The surface that the binder covers is an exposed β-strand edge, together with the end of a neighbouring helix, on a transcriptional regulator from Planctomycetota. The binder is a 64-residue miniprotein.

The target sequence, possibly a single domain of the protein: MLPVVELVRTLRLQAMIRGYRFVTKIWVSVGRETGMPVDQYRHALSMELSGELFENCQIDCVEDDGAEIKLDRMEGILVLPKCSS

The starting binder: PSAAALEAIFDRFAELFKRHGLEFSFKRNPGGSRTTWELLLVWDAENEEVFDELLARLRREAAA

A model of the two together, with the target as the first chain:
Amino acid sequence: MLPVVELVRTLRLQAMIRGYRFVTKIWVSVGRETGMPVDQYRHALSMELSGELFENCQIDCVEDDGAEIKLDRMEGILVLPKCSS
Amino acid sequence: PSAAALEAIFDRFAELFKRHGLEFSFKRNPGGSRTTWELLLVWDAENEEVFDELLARLRREAAA
Repeated sequence: MLPVVELVRTLRLQAMIRGYRFVTKIWVSVGRETGMPVDQYRHALSMELSGELFENCQIDCVEDDGAEIKLDRMEGILVLPKCSS
Repeated sequence: PSAAALEAIFDRFAELFKRHGLEFSFKRNPGGSRTTWELLLVWDAENEEVFDELLARLRREAAA
């Protein structure tokens, strides 16, 4: 199982818990010791980020010296549906 | 709160987020029978606890 599937599962949950309507950009660090090129991870992420939540989500992948794939930042939009008194 | 009161809350929280190195902005959605607001927030793993605390406070004030 690719660690990308697990990362996206966690990301989706965290976005939903925090109330994001849309996630517009994520920043991911890919450890060099994972043994796969960063472009391969970016492609896998783009395939896993599905649904309306991620419809227009930009993916910024950078390589670091670690052994993990990590979510560093997440940009998104919350919509407050009403003005209450 | 009224639309003006919500904008004041959002302005104050934009400054609070900024003081902690976190991005926050908002815009008023023109439209239908009700005003809605789009809040742009950037969650940061290094600041997750502060982010969640500020977001929770914002939700409480906006709901009051």

The binder's second strand pairs with the target's edge through backbone hydrogen bonds, joining binder Trp37, Leu39, Leu41 and Trp43 to target Leu80, Leu78, Gly76 and Met74, respectively. Its first helix lies near the target's C-terminal tail, and its second faces target Arg18. The structures and all effects on binding are a computer model's estimates, presumably reasonable but not measured. Each round mutates the running best, which at first is the starting binder.

## Round 1: Leu40→Ser and Arg59→Pro

On this prediction, Leu40→Ser with Arg59→Pro would make binding weaker. Serine gives up most of leucine's contact with target Glu75. Proline loses the hydrogen bond to the backbone of target Arg18, although binder Arg60 takes it over. Either the smaller side chain or a proline straining the second helix could be responsible.

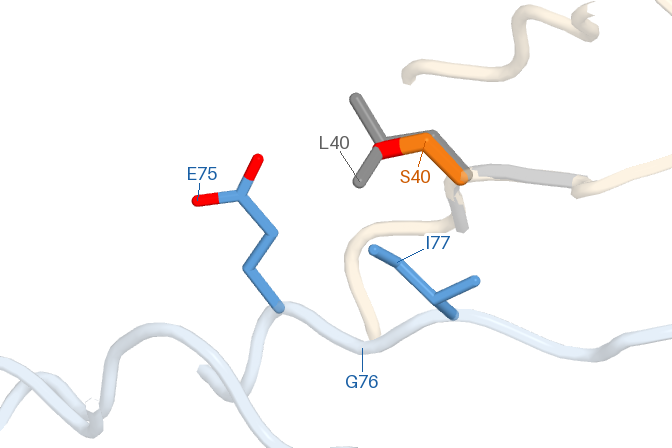
Leu40→Ser beside target Glu75, Gly76 and Ile77, with the old side chain gray, the new one orange and target residues blue. In every panel, a dashed line is a polar contact in that particular model; the discussion ignores those that don't recur across predictions.

## Round 2: Leu6→Pro

Basically, Leu6→Pro pushes predicted binding downward. Leucine in the first helix rests against target Cys83, whereas proline keeps no consistent contact, and binder Arg34 also leaves target Lys82. Proline lacks the backbone NH that a helix uses for hydrogen bonding, so it may distort this corner.

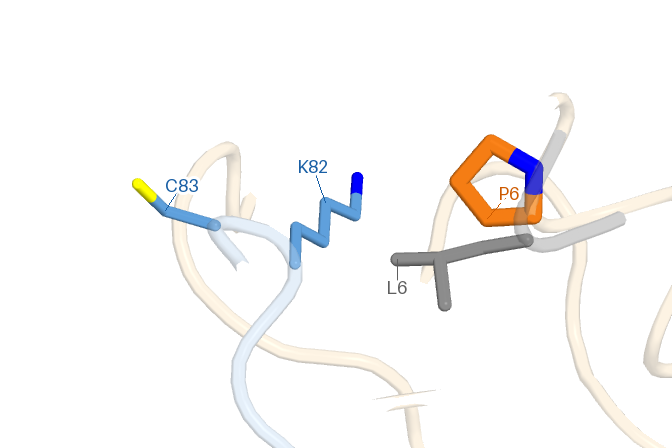
Leu6→Pro near target Lys82 and Cys83.

## Round 3: Val42→Leu

The expectation is that Val42→Leu weakens binding. Leucine keeps valine's contacts with target Arg73 and Glu75 and also reaches target Trp27, but the losses elsewhere include the hydrogen bond from binder Leu41's backbone to target Tyr20. The longer side chain may buy its new contact by shifting the strand.

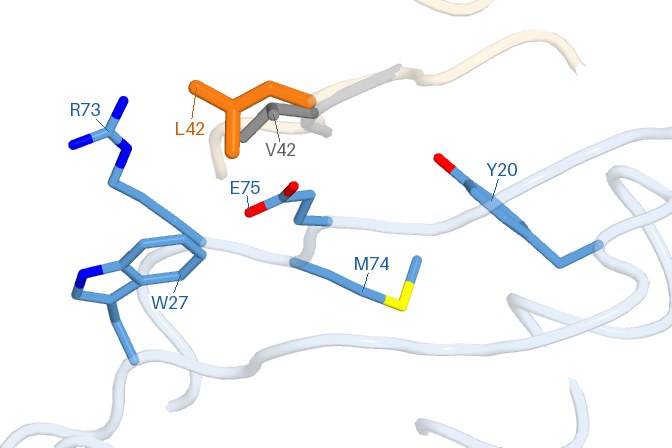
Val42→Leu among target Tyr20, Trp27, Arg73 and Glu75.

## Round 4: Phe10→Trp

Phe10→Trp appears to impair predicted binding severely. Both rings lie against target Leu80, and binder Asp44 even gains a salt bridge to target Arg73, so the contacts do not explain the drop. The larger indole may fit poorly beneath the first helix.

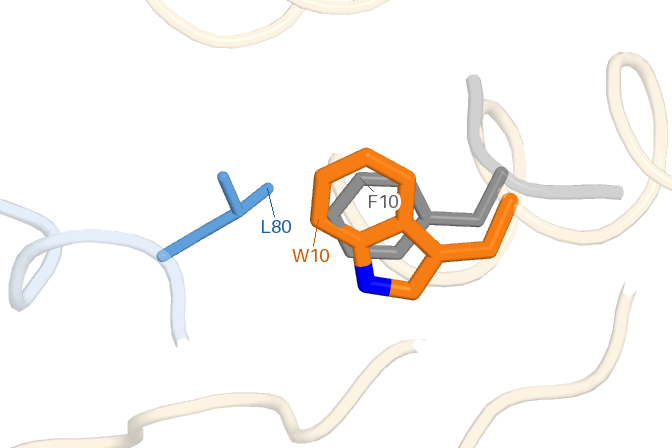
Phe10→Trp next to target Leu80.

## Round 5: Ala3→His

On this prediction, Ala3→His would make binding much the same. Alanine only grazes target Cys83, while histidine settles against it. Extra contact at this margin seems to be worth little, and the mutation is not kept.

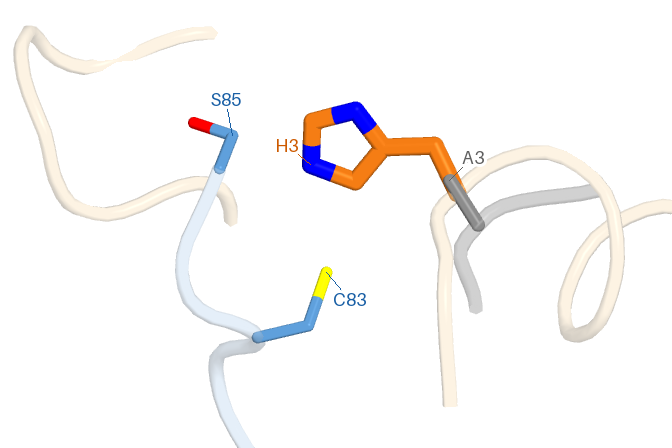
Ala3→His near target Cys83 and Ser85.

## Round 6: Arg34→Phe and Glu38→Leu

In essence, Arg34→Phe with Glu38→Leu moves computed binding neither up nor down. Phenylalanine inherits arginine's contact with target Lys82. Leucine touches target Ile77, as glutamate does, and adds target Val79. Although leucine suits these nonpolar neighbours chemically, the pair brings no gain and is set aside.

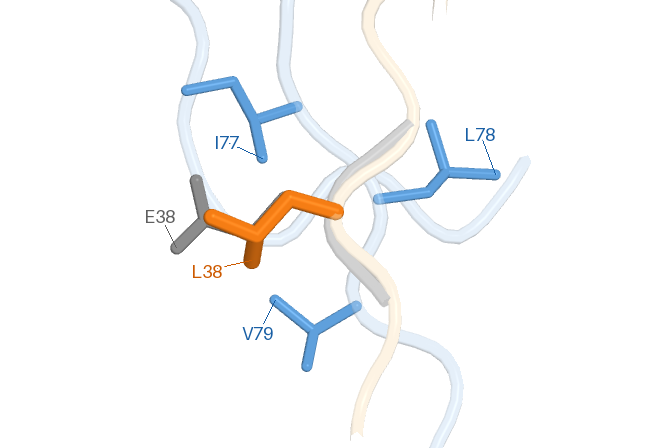
Glu38→Leu alongside target Ile77, Leu78 and Val79.

## Round 7: Leu6→Glu and Leu39→Ala

The expectation is that Leu6→Glu with Leu39→Ala weakens binding greatly. Glutamate exchanges contact with target Cys83 for a salt bridge to target Lys82. Alanine keeps the backbone bond to target Leu78 but no longer reaches target Leu80. New contacts nearby, including a backbone bond from binder Thr35 to target Lys82, apparently cannot repay the nonpolar bulk removed.

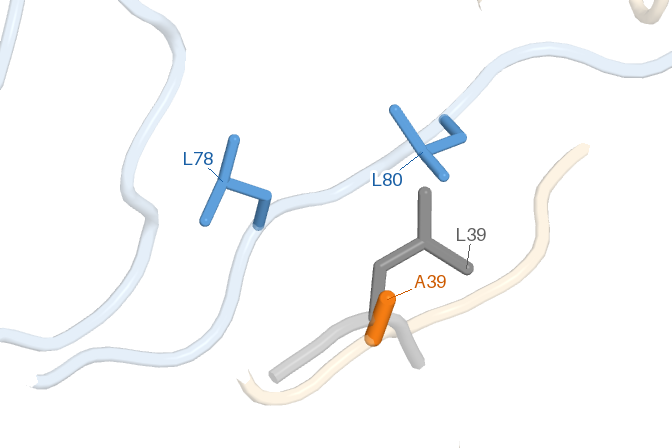
Leu39→Ala opposite target Leu78 and Leu80.

## Round 8: Thr35→Leu and Val42→Ser

Thr35→Leu with Val42→Ser appears to impair modelled binding. Leucine firms up a faint loop contact with target Cys83. Serine hydrogen-bonds to target Arg73 in place of valine's nonpolar contact, and binder Trp43 loses touch with that arginine. Valine's packing and its preference for strands may be worth more than the new bond, though the loop mutation could also contribute.

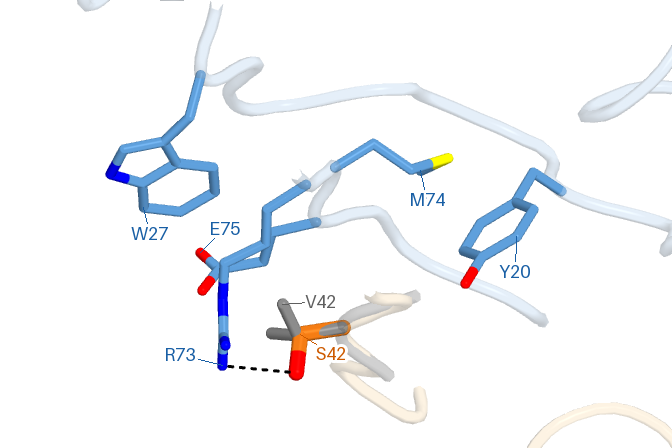
Val42→Ser among target Trp27, Arg73 and Glu75.

## Round 9: Asp44→Tyr

On this prediction, Asp44→Tyr would make binding far weaker. Aspartate sits against target Arg73 at the end of the binder's pairing strand. With tyrosine, the binder cannot be placed reliably on the target, so there are no new contacts to interpret. A bulky ring may be hard to accommodate here.

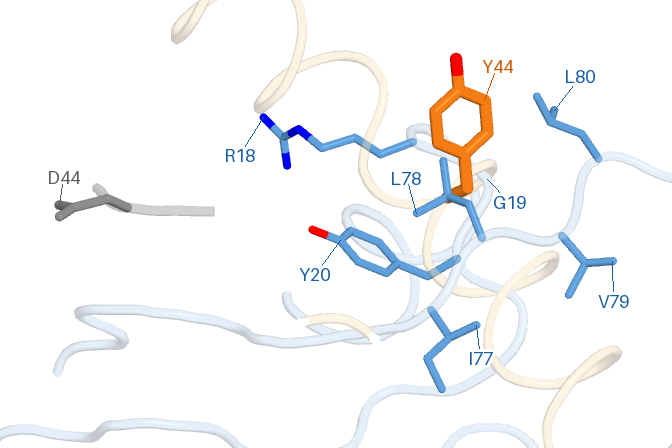
Asp44→Tyr overlaid on the earlier design's pose, with target Arg18 to Tyr20 and Ile77 to Leu80.

## Round 10: Pro1→Leu and Leu39→Phe

Basically, Pro1→Leu with Leu39→Phe leaves predicted binding where it is. The binder's first residue only brushes the target's tail in either form. Phenylalanine extends the side-chain contact from target Leu80 to target Leu78 and Cys83, but target Leu80 loses both its contact with binder Phe10 and its backbone bond to binder Trp37. Gains and losses plausibly cancel.

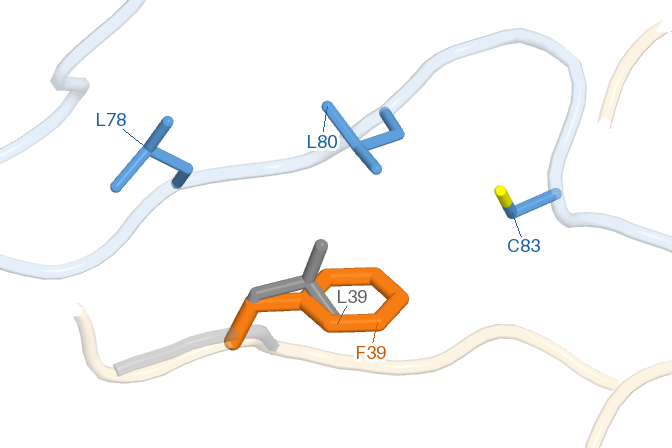
Leu39→Phe against target Leu78, Leu80 and Cys83.

## Round 11: Arg34→Phe

The expectation is that Arg34→Phe alone leaves binding essentially unchanged. Either side chain lies against target Lys82, so this loop position seems indifferent to charge. Comparison with round 6 suggests that Glu38→Leu is also close to neutral.

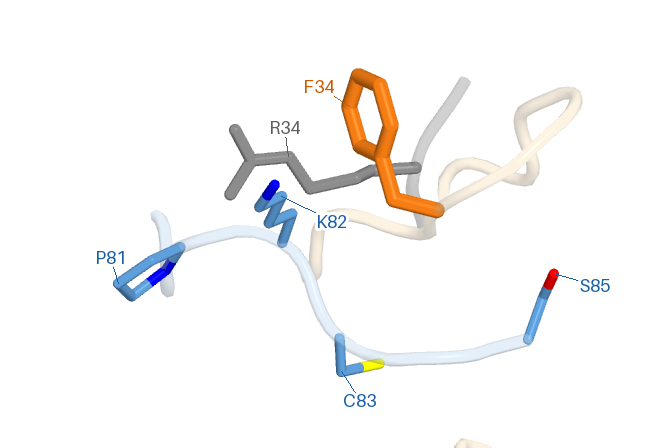
Arg34→Phe near target Pro81, Lys82 and Cys83.

## Round 12: Asp44→Tyr and Glu48→Arg

Asp44→Tyr with Glu48→Arg appears to impair computed binding severely, and the binder's placement is again uncertain. Binder Glu48 forms a salt bridge with target Arg18, which an arginine would be expected to repel. However, the tyrosine alone causes a large drop in round 9, so the cost of reversing the charge is unknown.

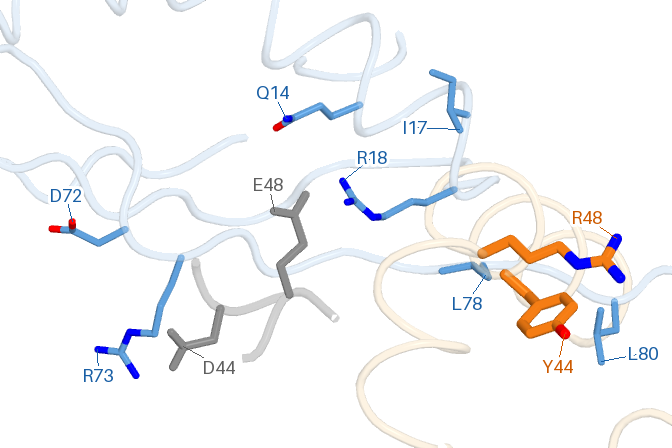
Asp44→Tyr and Glu48→Arg overlaid on the earlier design's pose, with target Arg18, Asp72 and Arg73.

## Round 13: Leu41→Glu and Val42→Ala

On this prediction, Leu41→Glu with Val42→Ala would make binding much weaker. No dependable arrangement of the complex emerges. In the running best, leucine meets target Leu78 and valine meets target Arg73 and Glu75. Putting a charge beside a nonpolar partner while trimming the next side chain probably undermines the middle of the pairing strand.

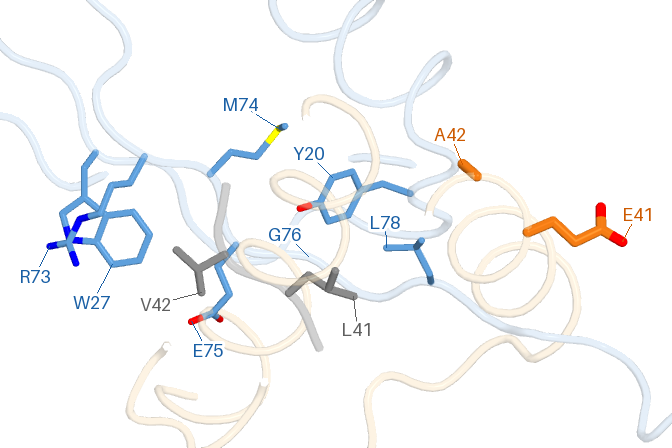
Leu41→Glu and Val42→Ala overlaid on the earlier design's pose, with target Tyr20, Arg73, Glu75 and Leu78.

## Round 14: Asp44→Gln

Basically, Asp44→Gln pushes predicted binding upward, and this variant becomes the running best. Glutamine lies against target Arg73 just as aspartate does, so the contacts offer no clear reason. Charge alone would favor aspartate. Taken with round 9, the result suggests that a flexible, neutral side chain fits better than a short acid or a large ring.

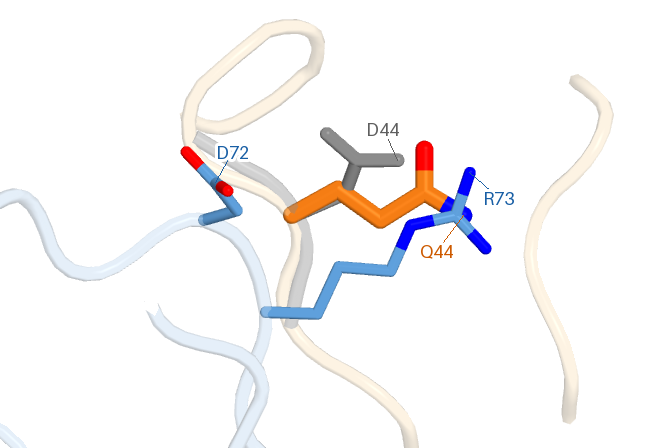
Asp44→Gln beside target Asp72 and Arg73.

## Round 15: Trp37→Tyr and Trp43→Phe

The expectation is that Trp37→Tyr with Trp43→Phe leaves binding about the same, and the pair is not kept. Both positions retain their strand pairing. Tyrosine gives up contact with target Pro81 and Lys82. Phenylalanine loses target Arg73 but stays against target Arg18, Leu71 and Met74, and its backbone gains a hydrogen bond to target Tyr20. Smaller rings seem sufficient.

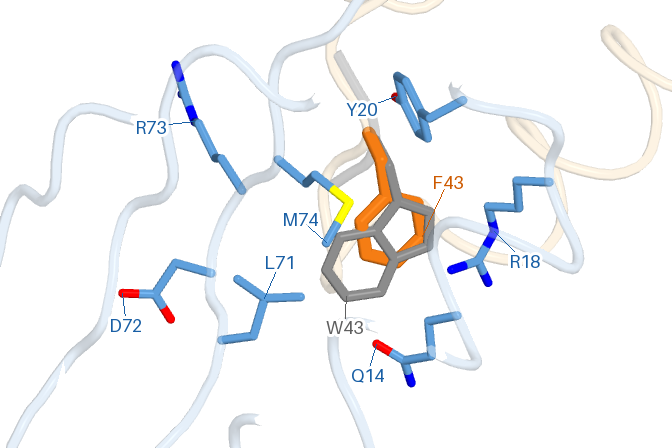
Trp43→Phe among target Arg18, Tyr20, Leu71 and Met74.

## Round 16: Leu40→Arg and Trp43→Phe

Leu40→Arg with Trp43→Phe appears to improve predicted binding, and both join Gln44 in the running best. Arginine keeps leucine's contact with target Glu75, adds a salt bridge to it and reaches target Ile77. Binder Glu23 also no longer sits close to the like charge of target Glu75.

Phenylalanine holds target Arg18 and Met74, loses target Leu71 and Arg73, and again bonds through its backbone to target Tyr20. Since it is part of a neutral pair in round 15, the salt bridge is the likelier source of the gain, although arginine is not tested alone.

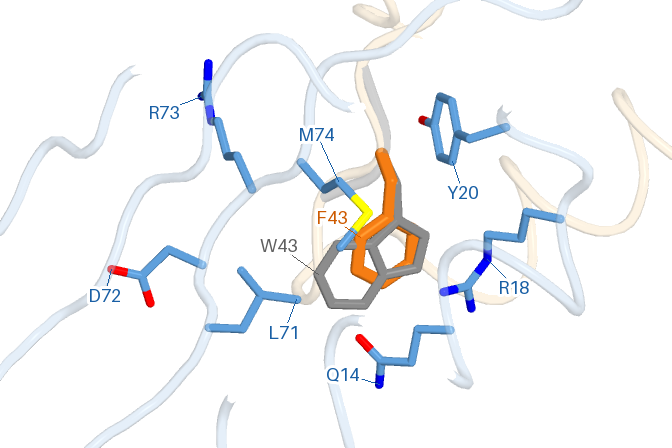
Trp43→Phe with target Arg18, Tyr20, Arg73 and Met74.

## Round 17: Arg40→Ser and Val42→Ile

On this prediction, Arg40→Ser with Val42→Ile would make binding far weaker. Serine forfeits the salt bridge to target Glu75 and the contact with target Ile77. Isoleucine keeps valine's partners and adds target Trp27, as leucine does in round 3. Both the lost charge pair and the extra bulk could contribute.

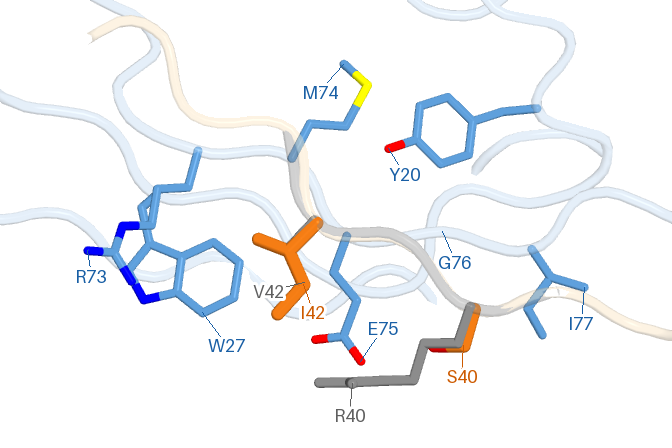
Arg40→Ser and Val42→Ile facing target Trp27, Arg73, Glu75 and Ile77.

## Round 18: Trp37→Phe

In essence, Trp37→Phe shifts modelled binding in neither direction, so tryptophan stays. Phenylalanine loses the contact with target Pro81 but preserves the backbone bond to target Leu80. As with tyrosine in round 15, the choice of ring seems to matter little.

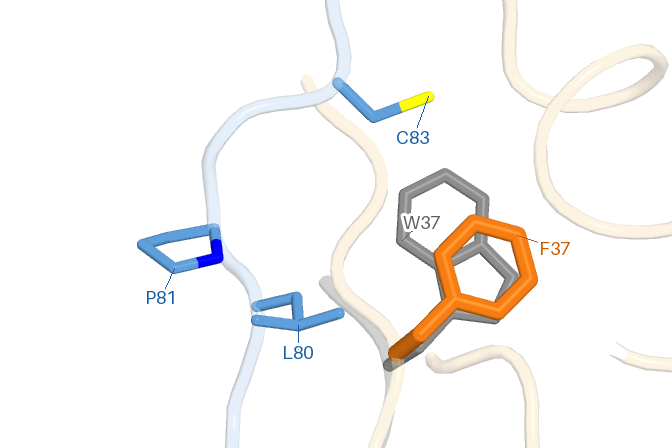
Trp37→Phe near target Leu80, Pro81 and Cys83.

## Round 19: Arg59→Leu

The expectation is that Arg59→Leu leaves binding roughly unchanged, and arginine is retained. Arginine touches target Arg18 and hydrogen-bonds to its backbone, whereas leucine meets target Leu80. A nonpolar contact apparently substitutes for a polar one at similar value.

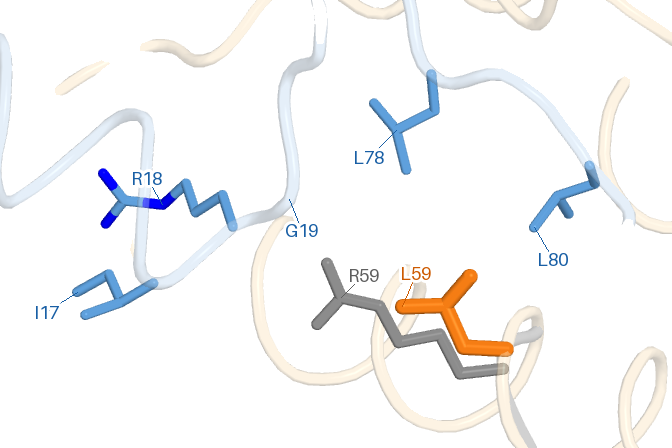
Arg59→Leu with target Arg18, Leu78 and Leu80.

## The resulting design

The best design overall is that of round 16, which carries Leu40→Arg, Trp43→Phe and Asp44→Gln. It is predicted to bind better than the starting binder, and its interface is modelled with confidence.

Its sequence: PSAAALEAIFDRFAELFKRHGLEFSFKRNPGGSRTTWELRLVFQAENEEVFDELLARLRREAAA

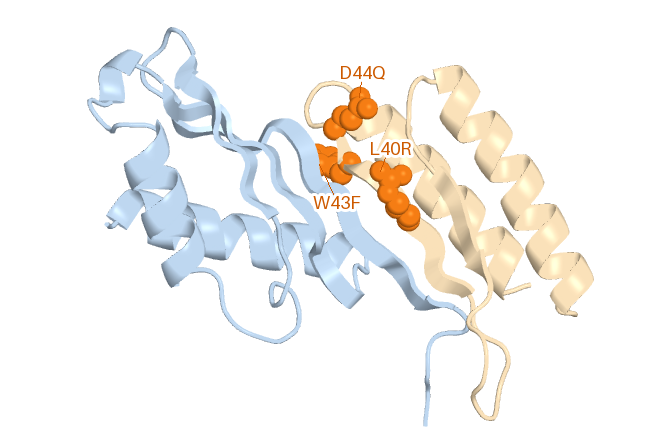
The final complex, with the target pale blue, the binder pale orange and the side chains that differ from the start as orange spheres.

The predictions favor a binder that pairs with the target's strand edge through the backbone of binder positions 37, 39, 41, 43 and 45. Along that strand they favor substantial nonpolar side chains at 39 and 41, facing target Leu80 and Leu78, and compact valine at 42. Arginine at binder position 40 complements target Glu75, and glutamine at 44 suits the spot beside target Arg73. Target Arg18 is surrounded by an aromatic ring at binder position 43 and by the second helix, where binder Glu48 and Asp52 supply salt bridges. In the first helix, leucine at 6 and phenylalanine at 10 are worth keeping, while binder positions 3, 34, 37, 38 and 59 allow some variety.

The predictions argue against proline in the binder's helices, tryptophan at 10, leucine at 42 and tyrosine at 44. With less certainty, because these mutations come in pairs, they also disfavor shrinking the side chains at 39, 40 or 42 and placing an acid at 6 or 41.